Side-chain recognition between a minibinder and MsrA

A surface that mixes aromatic rings with charged groups poses a double problem: a partner must cover the rings while making up for the water it strips from their polar neighbours. Bacterial peptide methionine sulfoxide reductase MsrA presented such a surface to an 80-residue minibinder.

Target sequence: MIEKAYFASGCFWGTEYYFMQLPRIATQVGYMGGLTFAPTYREVCTGDTGHIETVEIVYDNEQLQYETLVKLFFETHNFSQIDGQGPDIGSQYVSVIFYTNEKQRDIATYYITLLQTKGYFVATQLRQAEEFWVAEDYHQTYYTKTGGTPYCHKYTKIF

Starting binder: QRPLSRRTRDLLAAYRAENDRAQRERKREGRRPYTPSEVQLNFLAFLEERGYSSEQISEIMDEGAEELERLAFESWRAAQ

Folding the sequences together gives this model.
Amino acid sequence: MIEKAYFASGCFWGTEYYFMQLPRIATQVGYMGGLTFAPTYREVCTGDTGHIETVEIVYDNEQLQYETLVKLFFETHNFSQIDGQGPDIGSQYVSVIFYTNEKQRDIATYYITLLQTKGYFVATQLRQAEEFWVAEDYHQTYYTKTGGTPYCHKYTKIF
Amino acid sequence: QRPLSRRTRDLLAAYRAENDRAQRERKREGRRPYTPSEVQLNFLAFLEERGYSSEQISEIMDEGAEELERLAFESWRAAQ
């Protein structure tokens, strides 16, 4: 079955970069969690919309497990930072898992608890998914287009 | 590895001037400085506002992303 998953771990260019490397998924960068309709990047950048830079992942749950996405999410950013990600300080850059159903919520909760049991501080918020607003086309797949790599998203094996 | 085209070089130079002005205005207003990500993404908006298509923006960024990233961190450090 085709499912959607939503993750926020700072600048959505960097968040998308790691997820795109998984086989047979599709990604889009955008905005979720705020109160304004059809926000632009400029509006989100003010910090006044409540929107968070978020990546939408479309995947076949018979070929890729949600657990794999959650593990990659935690393994590619500093989930202990409360106020943003690296030098990107702002509410639009906070760590969030937006769940679309109870199964996703339960799986995310399991991994958060596991990290806490391992002694990590987990700043990641767990929120119900809301409307996803696709960002401007030129933001999509940025590092693939330019050949660069993220400066504050780095892979660290935890699981 | 390719040298920047004159267009991309000129656009980055114009943007640096605009960004320096914007960072000063934010400081005067008591707002936090633009972050490195914001400086980079603001350049894409700068291009869009000047009428460049997504395809043209992609071409400019294919050449200029590394220099833009350097500009962004220089801007952020100067504002600390």
């Amino acid at each position: 079955m085709i499912e959607k998953a939503y993750f926020a771990s700072g600048c959505f260019w960097g968040t998308e970069y790691y997820f795109m490397q998984l086989p047979r998924i599709a990604t889009q960068v955008g905005y979720m969690g705020g109160l304004t309709f059809a926000p632009t990047y400029r509006e989100v950048c003010t910090g006044d919309t409540g929107h968070i830079e978020t990546v939408e992942i479309v995947y076949d749950n018979e070929q890729l497990q949600y657990e794999t996405l959650v593990k990659l999410f935690f393994e590619t950013h500093n989930f202990s930072q409360i106020d943003g990600q690296g030098p990107d300080i702002g509410s639009q850059y906070v760590s969030v898992i937006f769940y679309t159903n109870e199964k996703q919520r339960d799986i995310a909760t399991y991994y958060i608890t596991l990290l806490q049991t391992k002694g990590y501080f987990v700043a990641t918020q767990l929120r119900q998914a809301e409307e996803f607003w696709v960002a401007e086309d030129y933001h999509q797949t940025y590092y693939t287009k330019t050949g660069g790599t993220p400066y504050c998203h780095k892979y660290t094996k935890i699981f | 590895q390719r040298p920047l085209s004159r267009r991309t070089r000129d656009l980055l130079a114009a943007y640096r001037a605009e960004n320096d002005r914007a960072q000063r205005e934010r400081k005067r207003e008591g707002r936090r400085p633009y972050t490195p990500s914001e400086v980079q993404l603001n350049f894409l908006a700068f291009l869009e506002e000047r009428g460049y298509s997504s395809e043209q923006i992609s071409e400019i960024m294919d050449e200029g992303a590394e220099e833009l990233e350097r500009l962004a961190f220089e801007s952020w450090r100067a504002a600390q």

The starting binder, which served as the first working design, met the target through its second and third helices and the loop before helix 2. All structures and binding effects described here came from computation, not measurement.

Round 1 tried E38L+S58W+F73V, and predicted binding fell sharply. In helix 2, E38 had rested against target C45 and Y93 and hydrogen-bonded to Q92. In helix 3, F73 had lain against target Y151, while S58 grazed target K145. The variant could not be placed reliably, and no single replacement could be blamed.

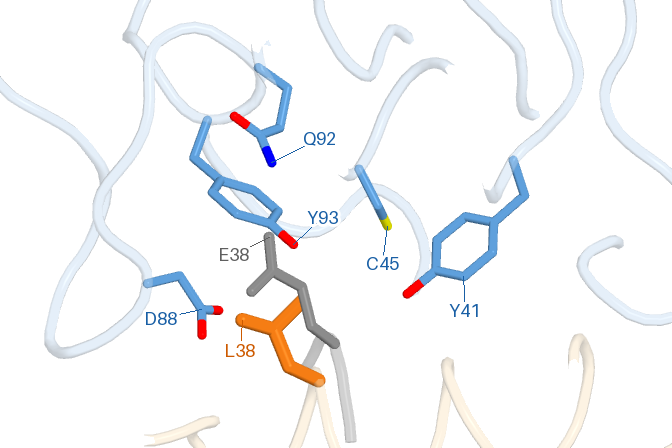
E38L is shown with the old side chain gray, the new one orange, and target Y41, C45, D88, Q92 and Y93 blue. Each close-up shows one of several predicted models, with close polar atoms joined by dashes; only those that persist from model to model count as bonds in the text.

Carrying E48I in round 2, the binder was predicted to interact far more weakly than the working design. The helix 2 glutamate had leaned on target Y138 and hydrogen-bonded to it. Isoleucine gave no dependable complex, suggesting that this position needed a polar side chain.

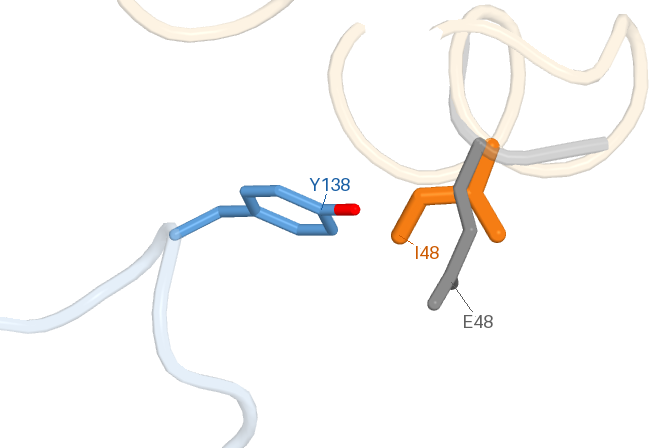
E48I is shown beside target Y138.

The computed verdict on T35N+E38Q+D62A in round 3 was far better. Loop residue 35 traded its hydrogen bond to target D88 for one to the backbone of I89. Binder residue 38 switched its bond from target Q92 to the backbone of C45, while position 62 in helix 3 stayed peripheral. Elsewhere, binder N42 gained a hydrogen bond to target R42, and binder F73 reached target P87. The replacements shared the credit, and all entered the working design.

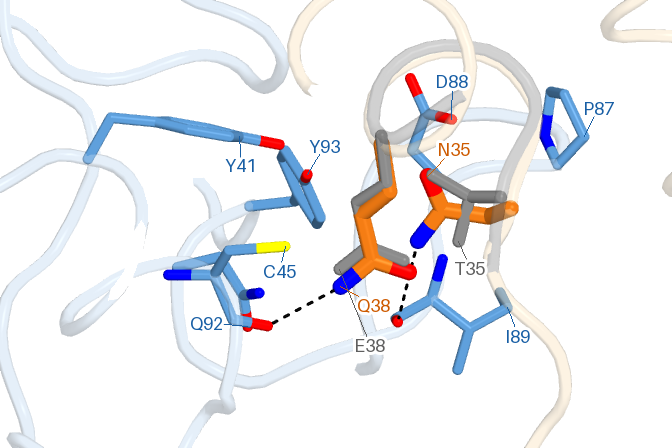
E38Q+T35N is shown among target Y41, C45, P87, D88, I89, Q92 and Y93.

Round 4 altered the binder by Q40Y+S58D, greatly loosening its predicted grip. Q40 in helix 2 had lain against target W13, whereas S58 only brushed target K145. Tyrosine may have crowded the tryptophan, but no reliable structure emerged to separate the effects.

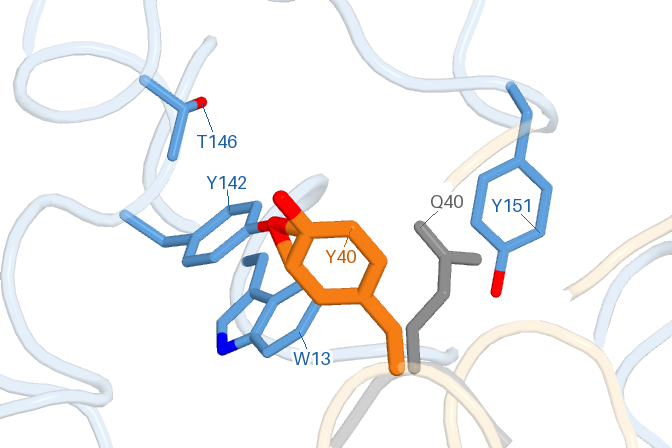
Q40Y is shown with target W13, Y142, T146 and Y151.

With N35D in round 5, predicted binding dropped steeply. Aspartate kept the loop's hydrogen bond to the backbone of target I89 but brought a negative charge close to D88. Binder N42, L44 and F73 also lost contacts. Since asparagine and aspartate are nearly identical in shape, repulsion was the likely cause.

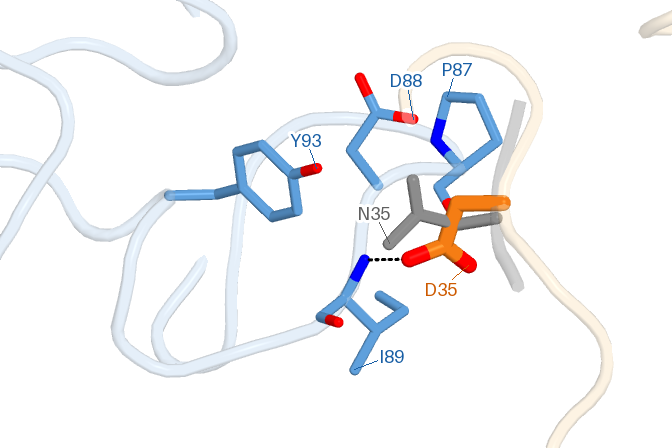
N35D is shown with target P87, D88, I89 and Y93.

Bearing Q38E+L44N+E49D in round 6, the binder formed a weaker modelled interaction than the working design. All three positions lay in helix 2. E38 returned to its bond with target Q92, D49 preserved a salt bridge to target R42, and N44 lost leucine's contacts with target W13 and Y142. Uncovering those rings plausibly contributed, although this round did not isolate the effect.

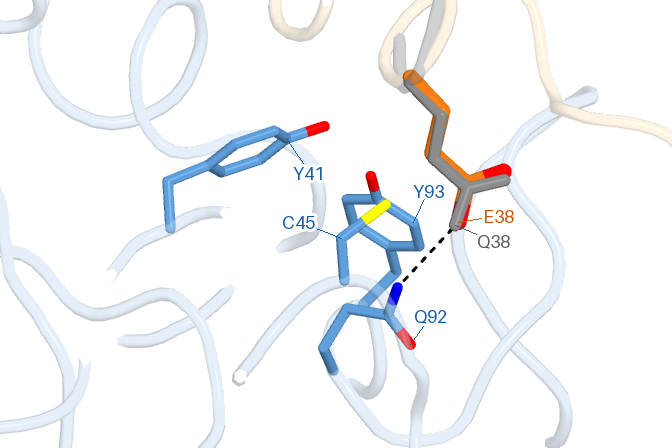
Q38E is shown with target Y41, C45, Q92 and Y93.

In brief, the prediction for E48M+E49M in round 7 was much worse. The glutamates had supplied a hydrogen bond to target Y138 and a salt bridge to target R42. Methionine was a poor substitute for either role, and no trustworthy arrangement was found. The result echoed E48I, though position 49 may also have mattered.

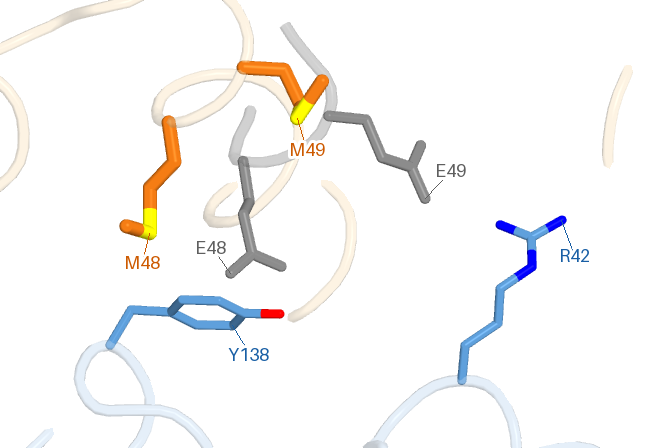
E48M+E49M is shown with target R42 and Y138.

Round 8 changed the binder by R31T+L41V+N42Y, and its expected hold loosened. Loop residue 31 lost its hydrogen bond to the backbone of target T46. In helix 2, the shorter V41 no longer reached target F12, and binder Y42 merely lay against target Y41 and R42, where asparagine had made hydrogen bonds. Binder L44 also lost aromatic contacts. Any of these losses could have been responsible.

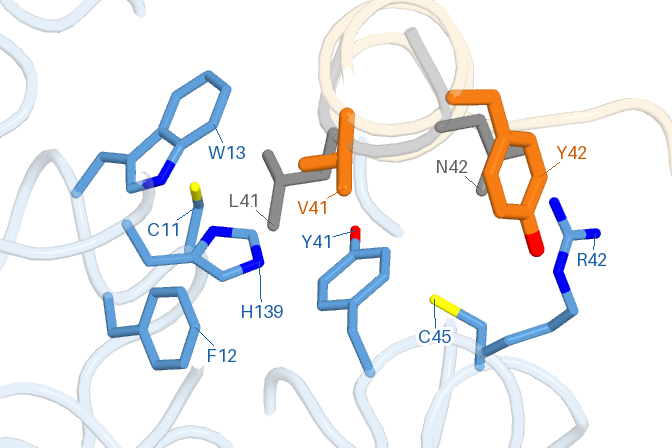
L41V+N42Y is shown among target C11, F12, W13, Y41, R42, C45 and H139.

Round 9 introduced Q40I, and computed binding went far down. Where glutamine had rested on target W13, isoleucine left the binder without a credible placement. An aromatic neighbour evidently did not make any hydrophobic residue welcome, and branching near the backbone may have spoiled the fit.

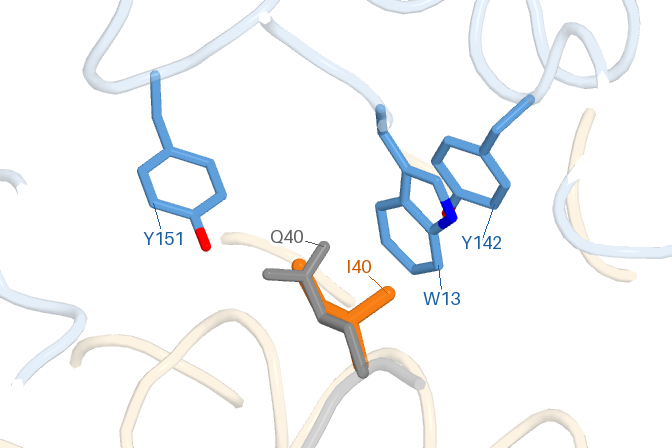
Q40I is shown with target W13, Y142 and Y151.

Carrying P36H+S37M in round 10, the binder had a much weaker predicted interaction than the working design. At the start of helix 2, P36 had met target P87. Binder S37 had nestled against target C11 and Y93, bonding to D88 and Y151 through both backbone and side chain. No convincing complex remained. Methionine probably fitted this close polar site badly, though the loss of proline could also have counted.

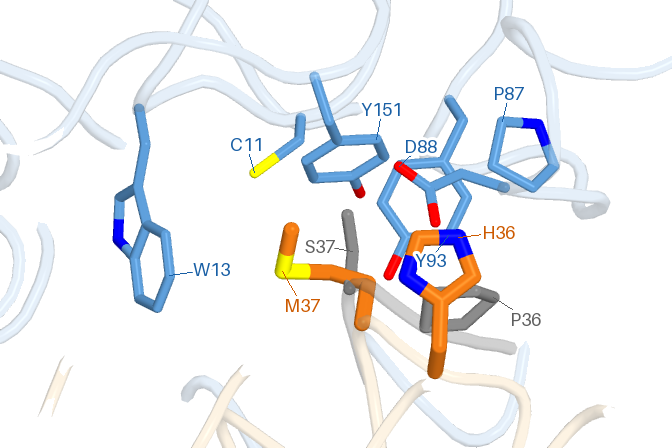
S37M+P36H is shown among target C11, W13, P87, D88, Y93 and Y151.

In a word, the prediction for L44N alone in round 11 was worse. Leucine had spanned target W13, Y138, H139 and Y142, while asparagine kept only Y138 and H139. This supported the reading of round 6, that a nonpolar side chain covered the cluster of rings better than an amide of similar size.

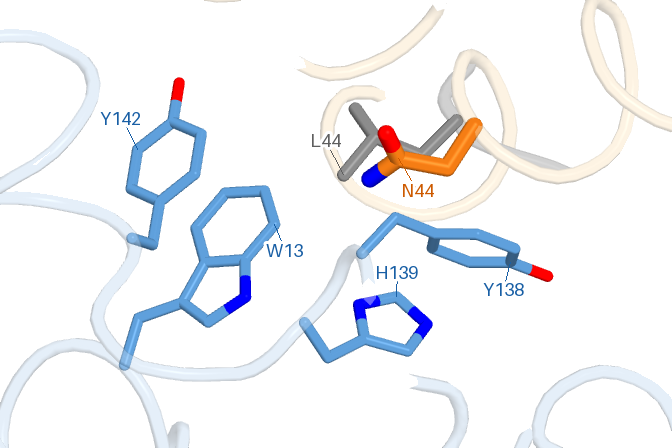
L44N is shown with target W13, Y138, H139 and Y142.

Round 12 altered helix 3 by S54D, and the modelled grip slackened severely. Serine had touched target D137 and hydrogen-bonded to it. Aspartate instead set one carboxylate beside another, and binder N42 lost its bond to target R42. As in round 5, like charges appeared costly.

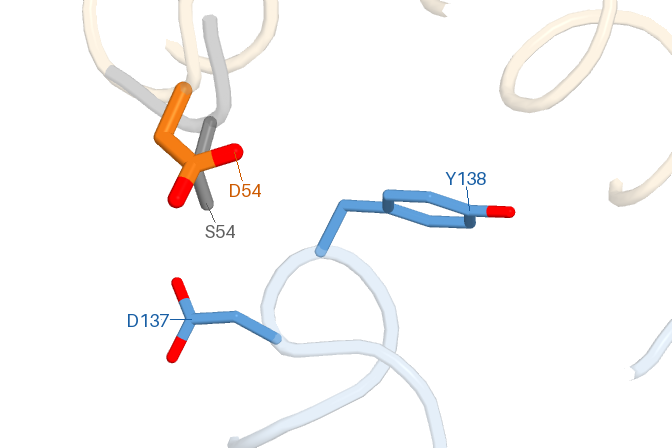
S54D is shown with target D137 and Y138.

With N35S+A45I in round 13, expected binding fell heavily. S35 bonded to target D88 in place of the I89 backbone. In helix 2, I45 touched target Y41 as well as alanine's partner, R42, but binder S37, N42 and L44 each lost a contact. The added bulk may have displaced the helix, although its effect was not separated from that of serine.

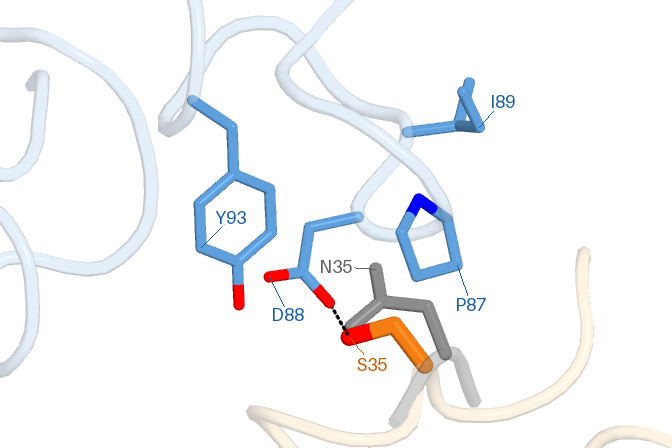
N35S is shown with target P87, D88, I89 and Y93.

Bearing Q38D in round 14, the binder was predicted to interact far more strongly than the working design. Aspartate gave up glutamine's contacts with target C45 and hydrogen-bonded to target Y41 and Y93. Binder E18 in helix 1 also gained a salt bridge to target R42. Glutamate had not made these tyrosine bonds, so the shorter reach probably mattered more than charge alone. D38 was carried forward.

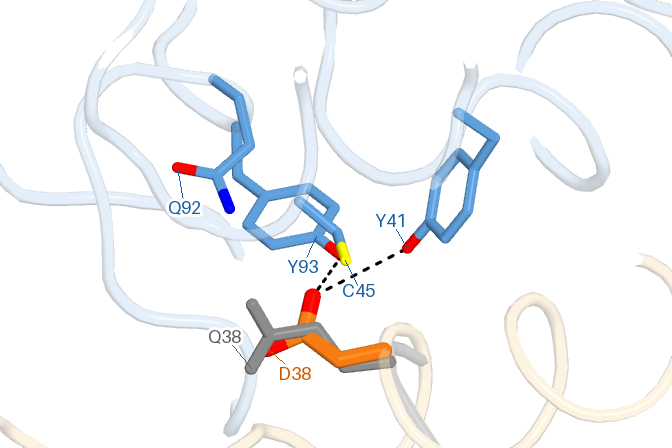
Q38D is shown with target Y41, C45, Q92 and Y93.

The computed verdict on F46D in round 15 was neutral. The helix 2 phenylalanine had scarcely met target R42, and aspartate formed a salt bridge with it. However, binder E18 lost its own bridge to that arginine, and binder R31 lost its links to target T46 and D48. Gains and losses apparently cancelled, and F46 stayed.

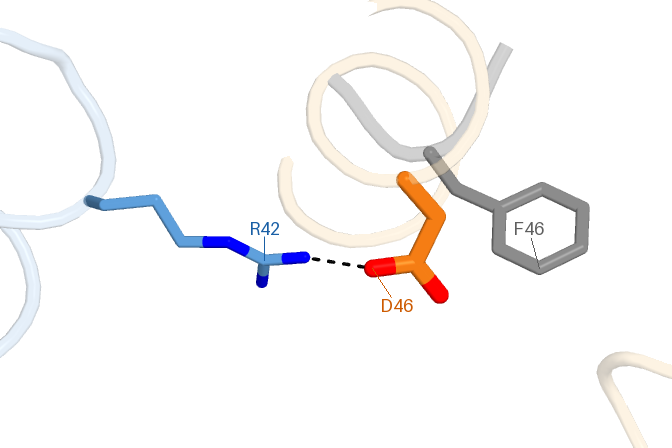
F46D is shown beside target R42.

Round 16 changed the binder by N35T+L41K, tightening its predicted grip. T35 bonded to target D88 instead of the I89 backbone. K41 kept leucine's contacts with target F12, W13, Y41 and H139 and added a salt bridge to target E53, although binder D38 lost its bond to target Y41. Lysine's hydrocarbon stem and charged tip seemed well matched to an aromatic pocket containing an acid. Neither replacement was tested alone, and both joined the working design.

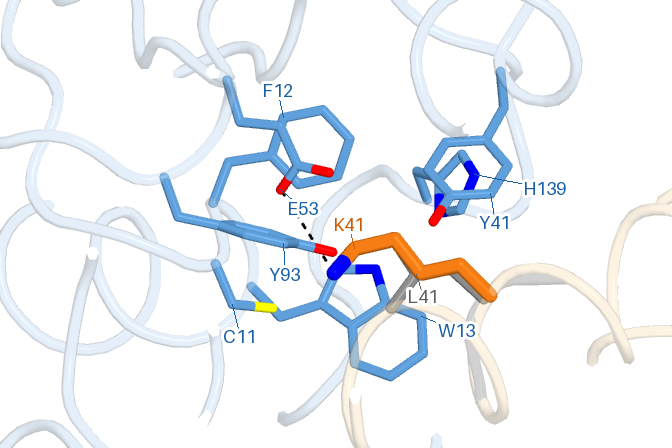
L41K is shown among target C11, F12, W13, Y41, E53, Y93 and H139.

Carrying F46Q+E48N in round 17, the binder roughly matched the working design in predicted binding. Position 46 remained marginal. N48 still lay against target Y138, shedding both the hydrogen bond to it and a like-charge approach to target E136. Binder E18 lost its salt bridge, and binder S37 changed hydrogen-bond partners. Relief of repulsion may have offset the losses. Neither replacement was kept.

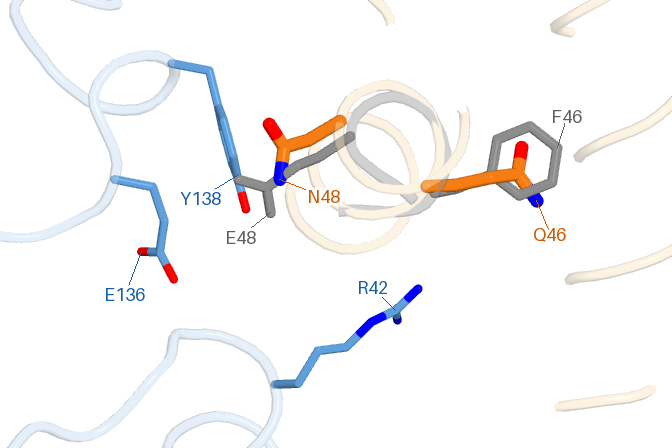
E48N+F46Q is shown with target R42, E136 and Y138.

The best design overall came from round 16. It differed from the start by E38D+L41K+D62A, position 35 having returned to threonine, and its predicted binding was far better.

Final binder: QRPLSRRTRDLLAAYRAENDRAQRERKREGRRPYTPSDVQKNFLAFLEERGYSSEQISEIMAEGAEELERLAFESWRAAQ

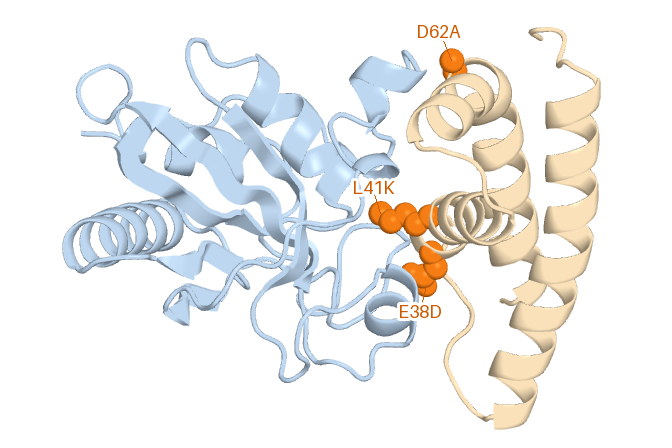
The final complex is shown with the target pale blue, the binder pale orange, and side chains that differ from the start as orange spheres.

For this target, the predictions favored an interface carried by helix 2 and the loop before it. They preferred a short carboxylate at binder position 38, facing target Y93, and leucine at 44 to cover the rings around target W13. At binder position 41 they favored a side chain long enough to reach target F12, with lysine also reaching E53. The better designs had neutral threonine or asparagine at 35 and retained P36, S37, Q40, N42, a small A45 and an acid at 49, though of these retained residues only Q40 was tested alone. Position 48 appeared to need polarity, but not necessarily charge.

The predictions disfavored acids at binder positions 35 and 54, beside target D88 and D137, and hydrophobic replacements at binder positions 40 and 48. A further salt bridge to target R42 brought no predicted benefit when existing bridges were lost in exchange.